User: What chemical problem does this site on a FadR/GntR family transcriptional regulator pose for a nanobody?

Advisor: Its helices and loops mix greasy side chains with charged and polar ones, so a binder must cover the former without stranding the latter. All structures and binding outcomes here are computed, not measured.

User: Here are the sequences, each numbered sequentially.

Target: MAFPRLHTPPTLTDTVAKQLLAEIDAGRVLPGEKLPTETRLAEQFGVSRTVIREAVSRLRQDGIVEARQGSGVFVTGQGGERALRIDAAELS

Starting nanobody: QVQLQESGGGLVQAGGSLRLSCAASGSNISGYGAGWYRQAPGKQREFVAISLAGDTFYAGSVKGRFTISRDNAKNTVYLQMNSLEPEDTAVYYCNVMNILGPYWGQGTQVTVSA

Binder N98 in CDR3 only grazes target E23, R28, Q44 and F45. How does N to P at position 98 alter the interaction?

Advisor: The predicted interaction is diminished, and no reliable pose emerges. Proline may distort the loop beside binder I99, whose backbone hydrogen-bonds to the target.

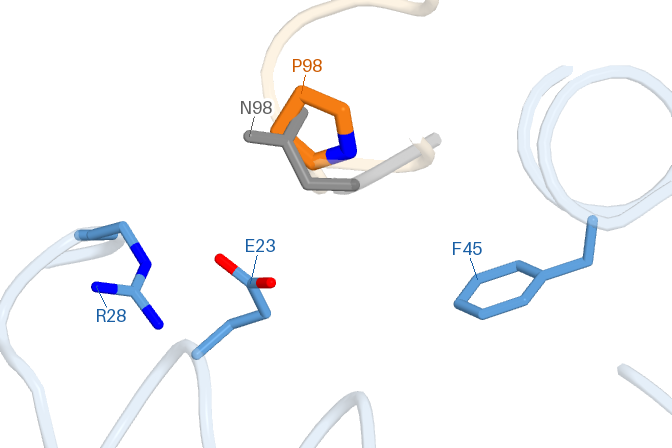
N to P at position 98 near target E23, R28 and F45, with the old side chain gray, the new orange and target residues blue. The close-ups each come from a single predicted structure, whose polar contacts are dashed; some don't hold up in repeat predictions, and the text doesn't count them.

User: Binder F57 in CDR2 rests on target T11, L12 and T15, and P102 in CDR3 on target Q44. Claim: F to Q at position 57 with P to T at position 102 binds better. Agree?

Advisor: Agree, in the prediction, so this becomes the working design. Q57 keeps target T11 and L12 and hydrogen-bonds to the P10 backbone. T102 bonds to the target's Q44 backbone, and binder Y37 to that of F45, though binder G31 and D55 each lose a hydrogen bond. Neither mutation can be credited alone.

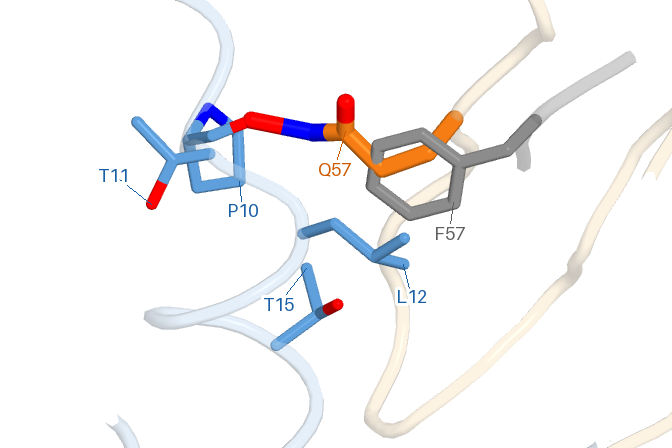
F to Q at position 57 near target P10, T11, L12 and T15.

User: Binder L52 in CDR2 nestles against target T15, V16, Q19 and F45. Does L to Y at position 52 make the binder stickier?

Advisor: No, it is predicted to be far less sticky, without a dependable pose. Tyrosine is probably too large for that space.

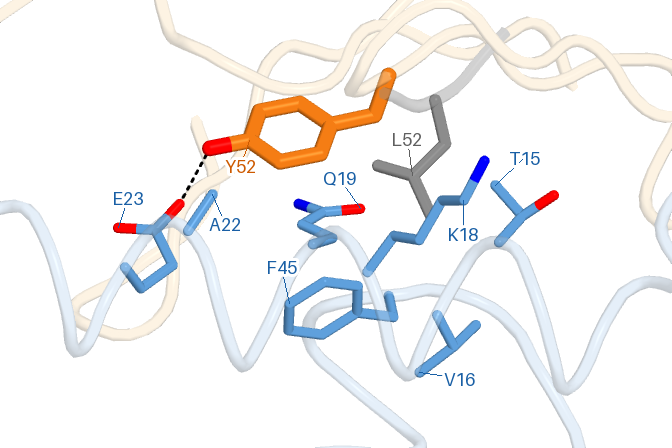
L to Y at position 52 near target T15, V16, Q19 and F45.

User: Does L to I at position 52, among those same neighbors, weaken or strengthen association?

Advisor: It greatly weakens predicted association. Isoleucine keeps target T15 and Q19 but loses V16 and F45. It branches closer to the backbone, so shape seems to matter as well as greasiness.

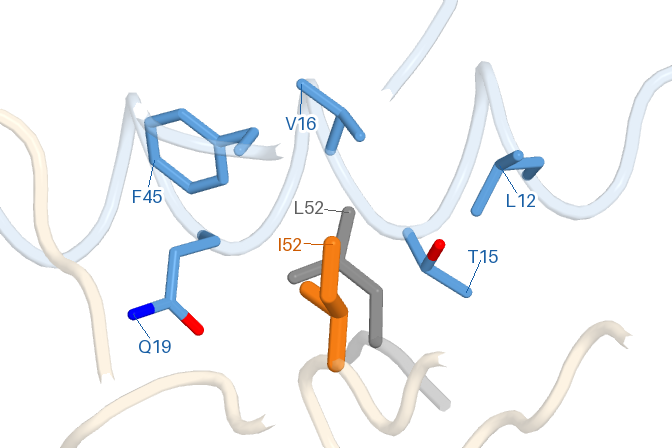
L to I at position 52 near target T15, V16, Q19 and F45.

User: Could L to H at position 52 weaken the interaction there?

Advisor: Yes, it is expected to weaken it sharply, and the pose is uncertain. A flat, polar ring likely suits target V16 and F45 poorly.

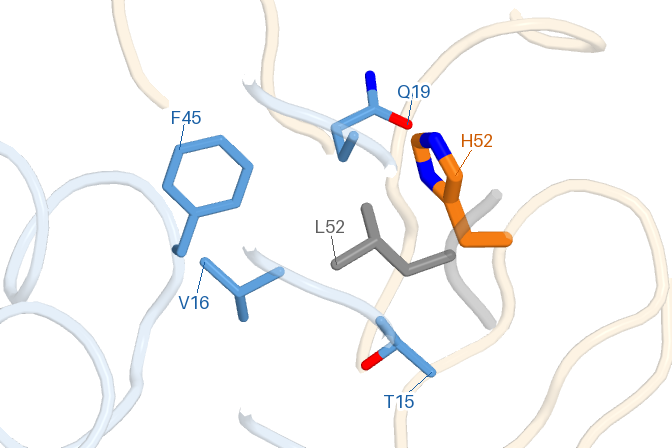
L to H at position 52, laid onto the earlier pose, near target T15, V16, Q19 and F45.

User: Binder D55 in CDR2 touches target P10 and T15 and forms a salt bridge with K18. What does D to G at position 55 do?

Advisor: It leaves the predicted interaction essentially unaltered, so D55 stays. Glycine merely brushes target T15, suggesting the salt bridge contributes little overall.

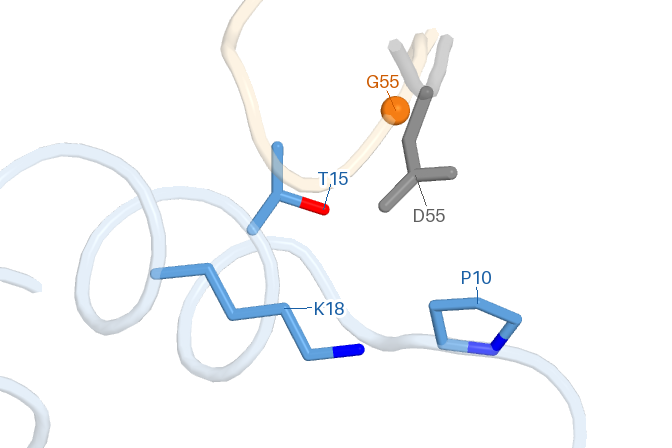
D to G at position 55 near target P10, T15 and K18.

User: Binder G31 in CDR1 just reaches target Q19. Claim: G to W at position 31 binds better. Agree?

Advisor: Disagree; predicted binding is far worse, with no trustworthy pose. The loop may need glycine's small size or backbone freedom.

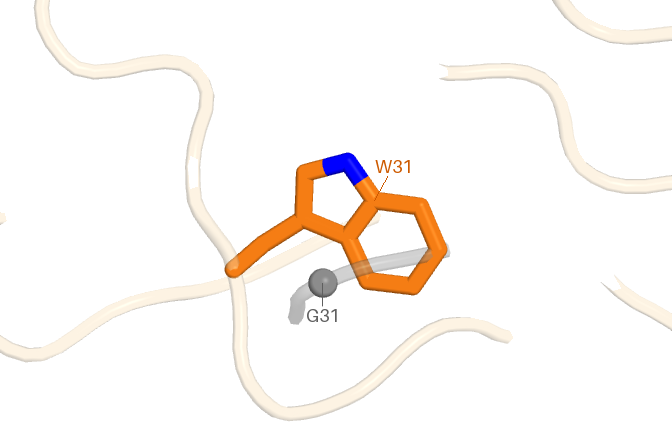
G to W at position 31, with no target residue close enough to draw.

User: Binder G101 in CDR3 skims target Q44. Does G to N at position 101 make it stickier?

Advisor: No, about equally sticky as modelled, so G101 stays. Asparagine also only skims Q44, apparently adding nothing useful.

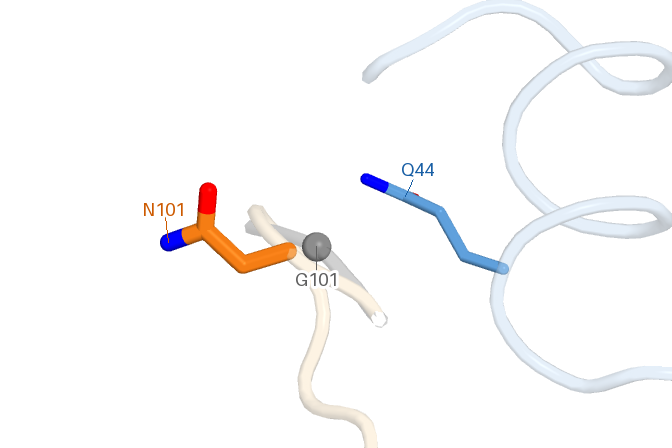
G to N at position 101 near target Q44.

User: Binder L52 still sits against target T15, V16, Q19 and F45, and N98 makes only glancing contacts. Does L to H at position 52 with N to K at position 98 weaken or strengthen association?

Advisor: It weakens predicted association severely, leaving the pose unresolved. H52 alone is already very damaging, so the lysine's effect is unknown.

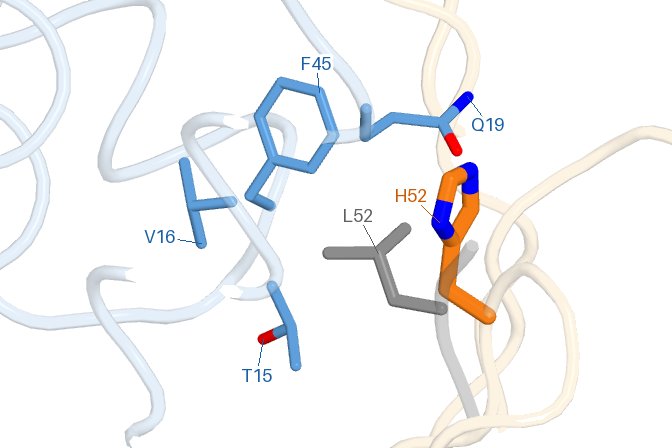
L to H at position 52, laid onto the earlier pose, near target T15, V16, Q19 and F45.

User: Could D to F at position 55, replacing the aspartate beside target P10, T15 and K18, weaken the interaction?

Advisor: Yes, the prediction is weaker. Phenylalanine keeps only target P10, and binder Y37 and Q57 lose their hydrogen bonds to the target backbone. Since glycine is tolerated, bulk is a likelier cause than lost charge.

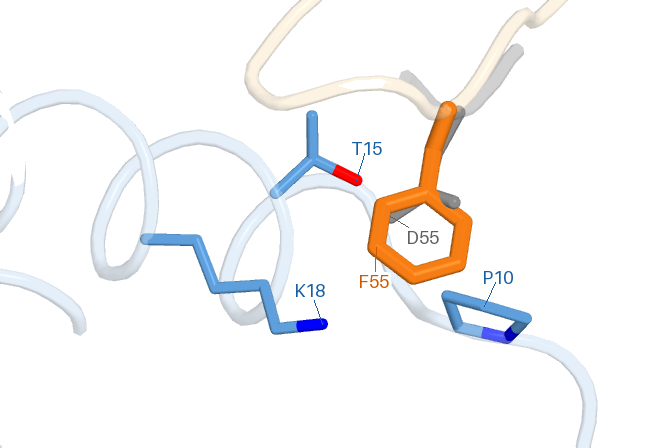
D to F at position 55 near target P10, T15 and K18.

User: Binder A53 in CDR2 contacts target K18 and Q19, and its backbone hydrogen-bonds to K18. How does A to Q at position 53 alter things?

Advisor: The computed interaction is diminished. Glutamine touches both residues but trades the K18 bond for one to Q19. The contacts don't clearly explain the loss.

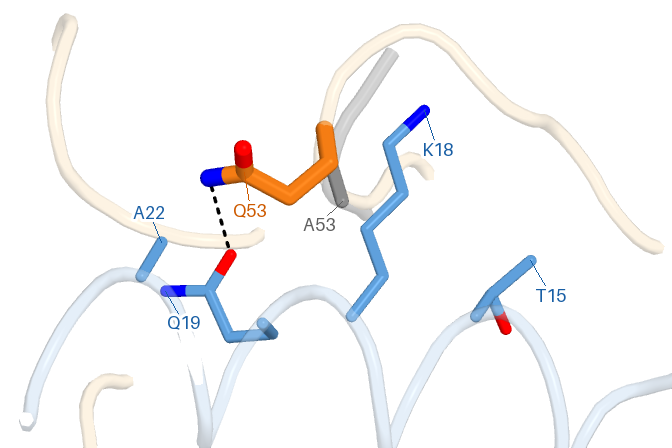
A to Q at position 53 near target K18 and Q19.

User: Back to binder N98, lightly touching target E23, R28, Q44 and F45. Claim: N to L at position 98 binds better. Agree?

Advisor: Disagree; it is predicted to bind far worse and has no settled pose. Together with the proline result, this suggests asparagine helps shape CDR3.

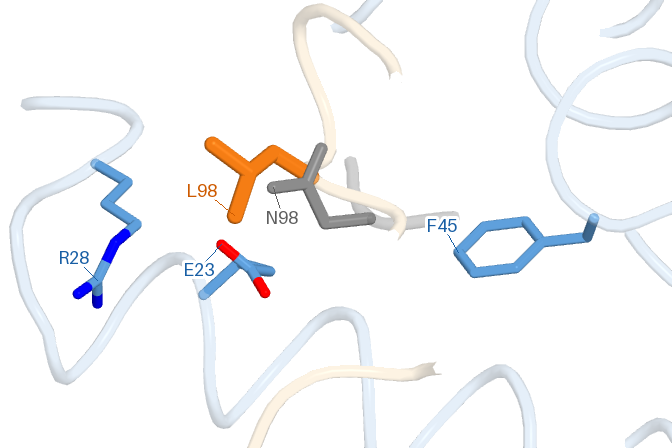
N to L at position 98 near target E23, R28 and F45.

User: Binder T102 leans on target Q44 and hydrogen-bonds to its backbone. Does T to V at position 102 make it stickier?

Advisor: Yes, stickier in the prediction, and V102 joins the working design. Valine keeps the packing without the bond. Binder Y37 leaves the target, while G31 and D55 regain bonds to target Q19 and T15. Packing may matter more here than a hydroxyl.

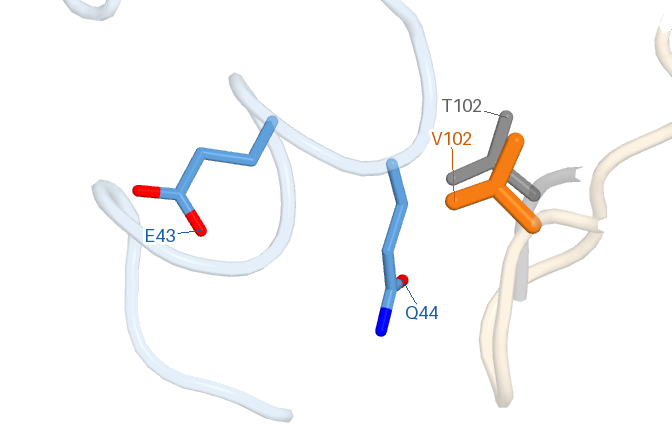
T to V at position 102 near target E43 and Q44.

User: Binder M97 in CDR3 lies against target Q44 and F45. Does M to F at position 97 weaken or strengthen association?

Advisor: It strengthens predicted association, and F97 is carried forward. The partners are unchanged, but a rigid ring plausibly fits against target F45 better than a flexible chain.

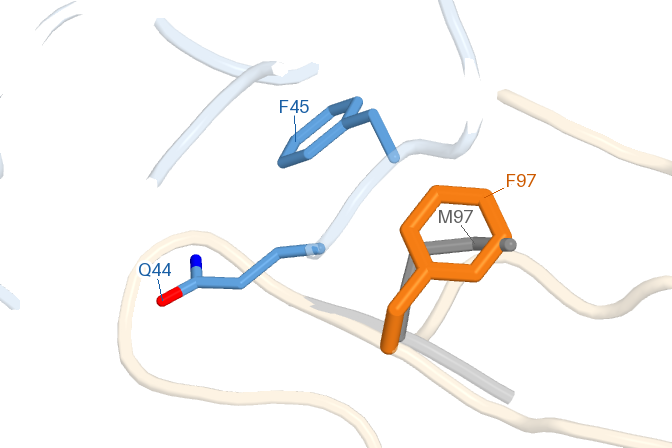
M to F at position 97 near target Q44 and F45.

User: Binder N28 in CDR1 has no lasting target contact. Could N to D at position 28 weaken the interaction?

Advisor: Unlikely; it is expected to stay similar, so N28 remains. Aspartate makes no consistent contact either.

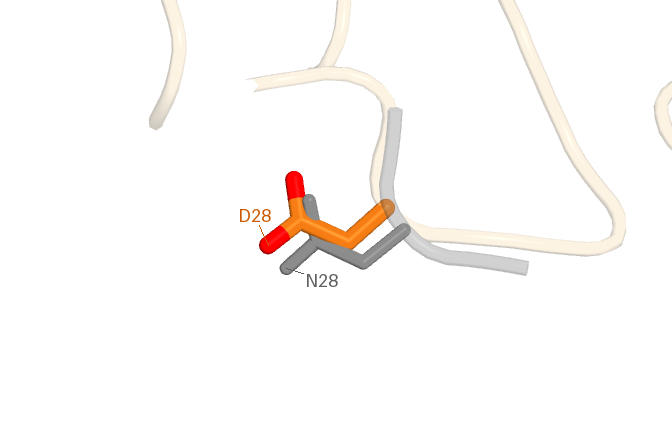
N to D at position 28, with no target residue close enough to draw.

User: Binder G31 now hydrogen-bonds through its backbone to target Q19. What does G to K at position 31 do?

Advisor: The predicted interaction is greatly diminished. The bond disappears, and lysine only brushes target Q19 and R28. As with tryptophan, a large side chain probably disturbs the loop's approach.

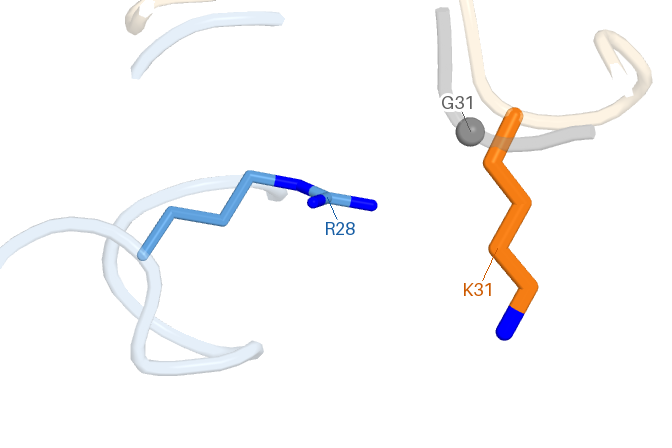
G to K at position 31 near target R28.

User: Binder I50 in CDR2 hardly reaches target F45. Claim: I to W at position 50 binds better. Agree?

Advisor: Agree, predicted binding improves, and W50 enters the working design. It packs against target L12 and V47 and hydrogen-bonds to the F45 backbone, though binder A53 loses target K18. The indole seems to fill vacant greasy space while satisfying its NH.

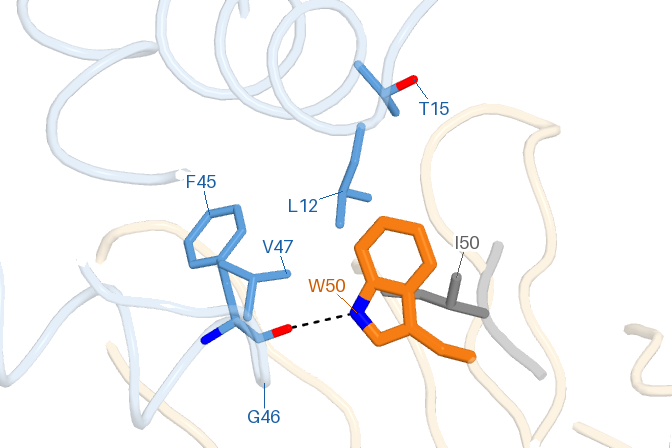
I to W at position 50 near target L12, F45 and V47.

User: Binder F97 rests on target Q44 and F45. With W50 present, does F to M at position 97 make it stickier?

Advisor: No, far less sticky as predicted, with no convincing pose. W50 apparently cannot make up for losing this ring.

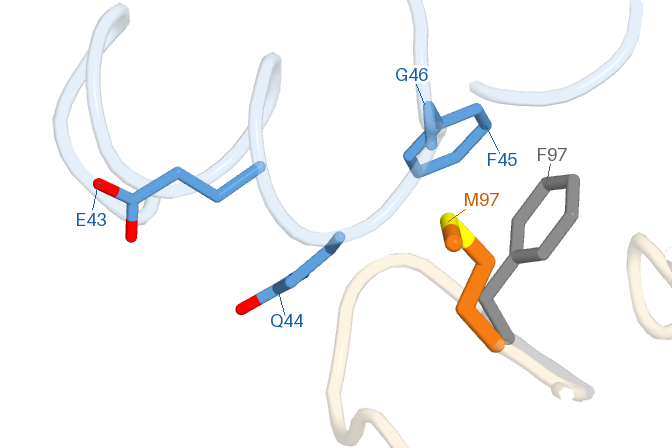
F to M at position 97, laid onto the earlier pose, near target Q44 and F45.

User: Binder N98 now makes a backbone hydrogen bond to target Q44. Binder I99 contacts target L20, E23, R28 and V29, its backbone bonding to E23 and Q44. Does N to Y at position 98 with I to L at position 99 weaken or strengthen association?

Advisor: It weakens predicted association drastically, and no firm pose results. Position 98 is already sensitive, but the two effects cannot be separated.

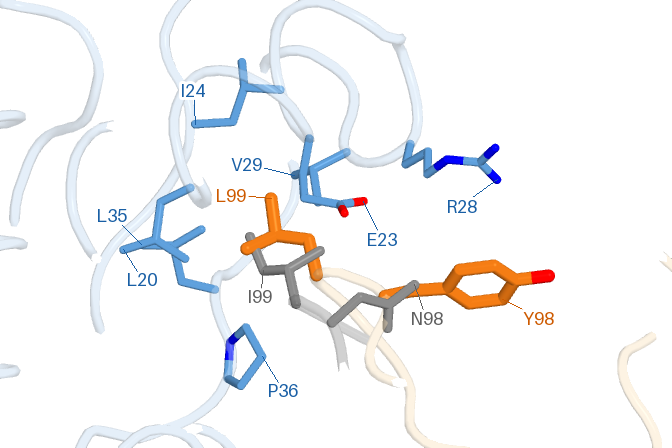
N to Y at position 98 and I to L at position 99 near target L20, E23, R28 and V29.

User: Which design is best overall?

Advisor: The one carrying W50, Q57, F97 and V102, with a confidently modelled interface and far better predicted binding than the start.

Its sequence is: QVQLQESGGGLVQAGGSLRLSCAASGSNISGYGAGWYRQAPGKQREFVAWSLAGDTQYAGSVKGRFTISRDNAKNTVYLQMNSLEPEDTAVYYCNVFNILGVYWGQGTQVTVSA

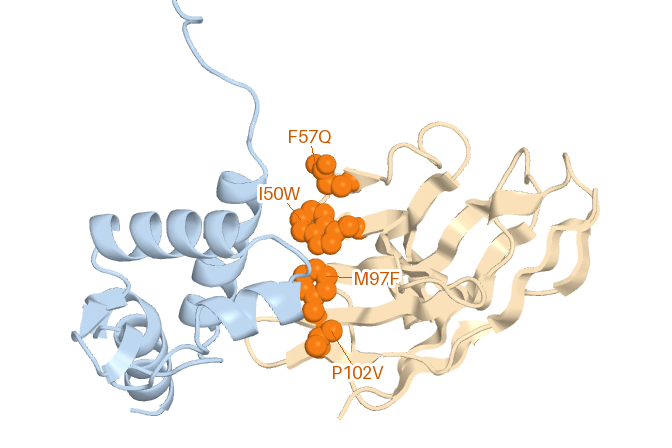
The final complex, with the target pale blue, the binder pale orange and side chains changed from the start as orange spheres.

User: What does this target want from a binder?

Advisor: The predictions favor surrounding target F45 with well-fitted hydrophobic side chains: leucine at binder position 52, phenylalanine at 97, and tryptophan at 50, which also reaches target L12 and V47. They favor valine at 102 against target Q44, glycine at 31 beside target Q19, and keeping N98 and I99, whose backbones bond to the target while the isoleucine covers target L20 and V29.

They disfavor rings or isoleucine at binder position 52, large side chains at 31, 53 or 55, methionine at 97, and proline or leucine at 98. The mutations tried at 28 and 101 make little predicted difference.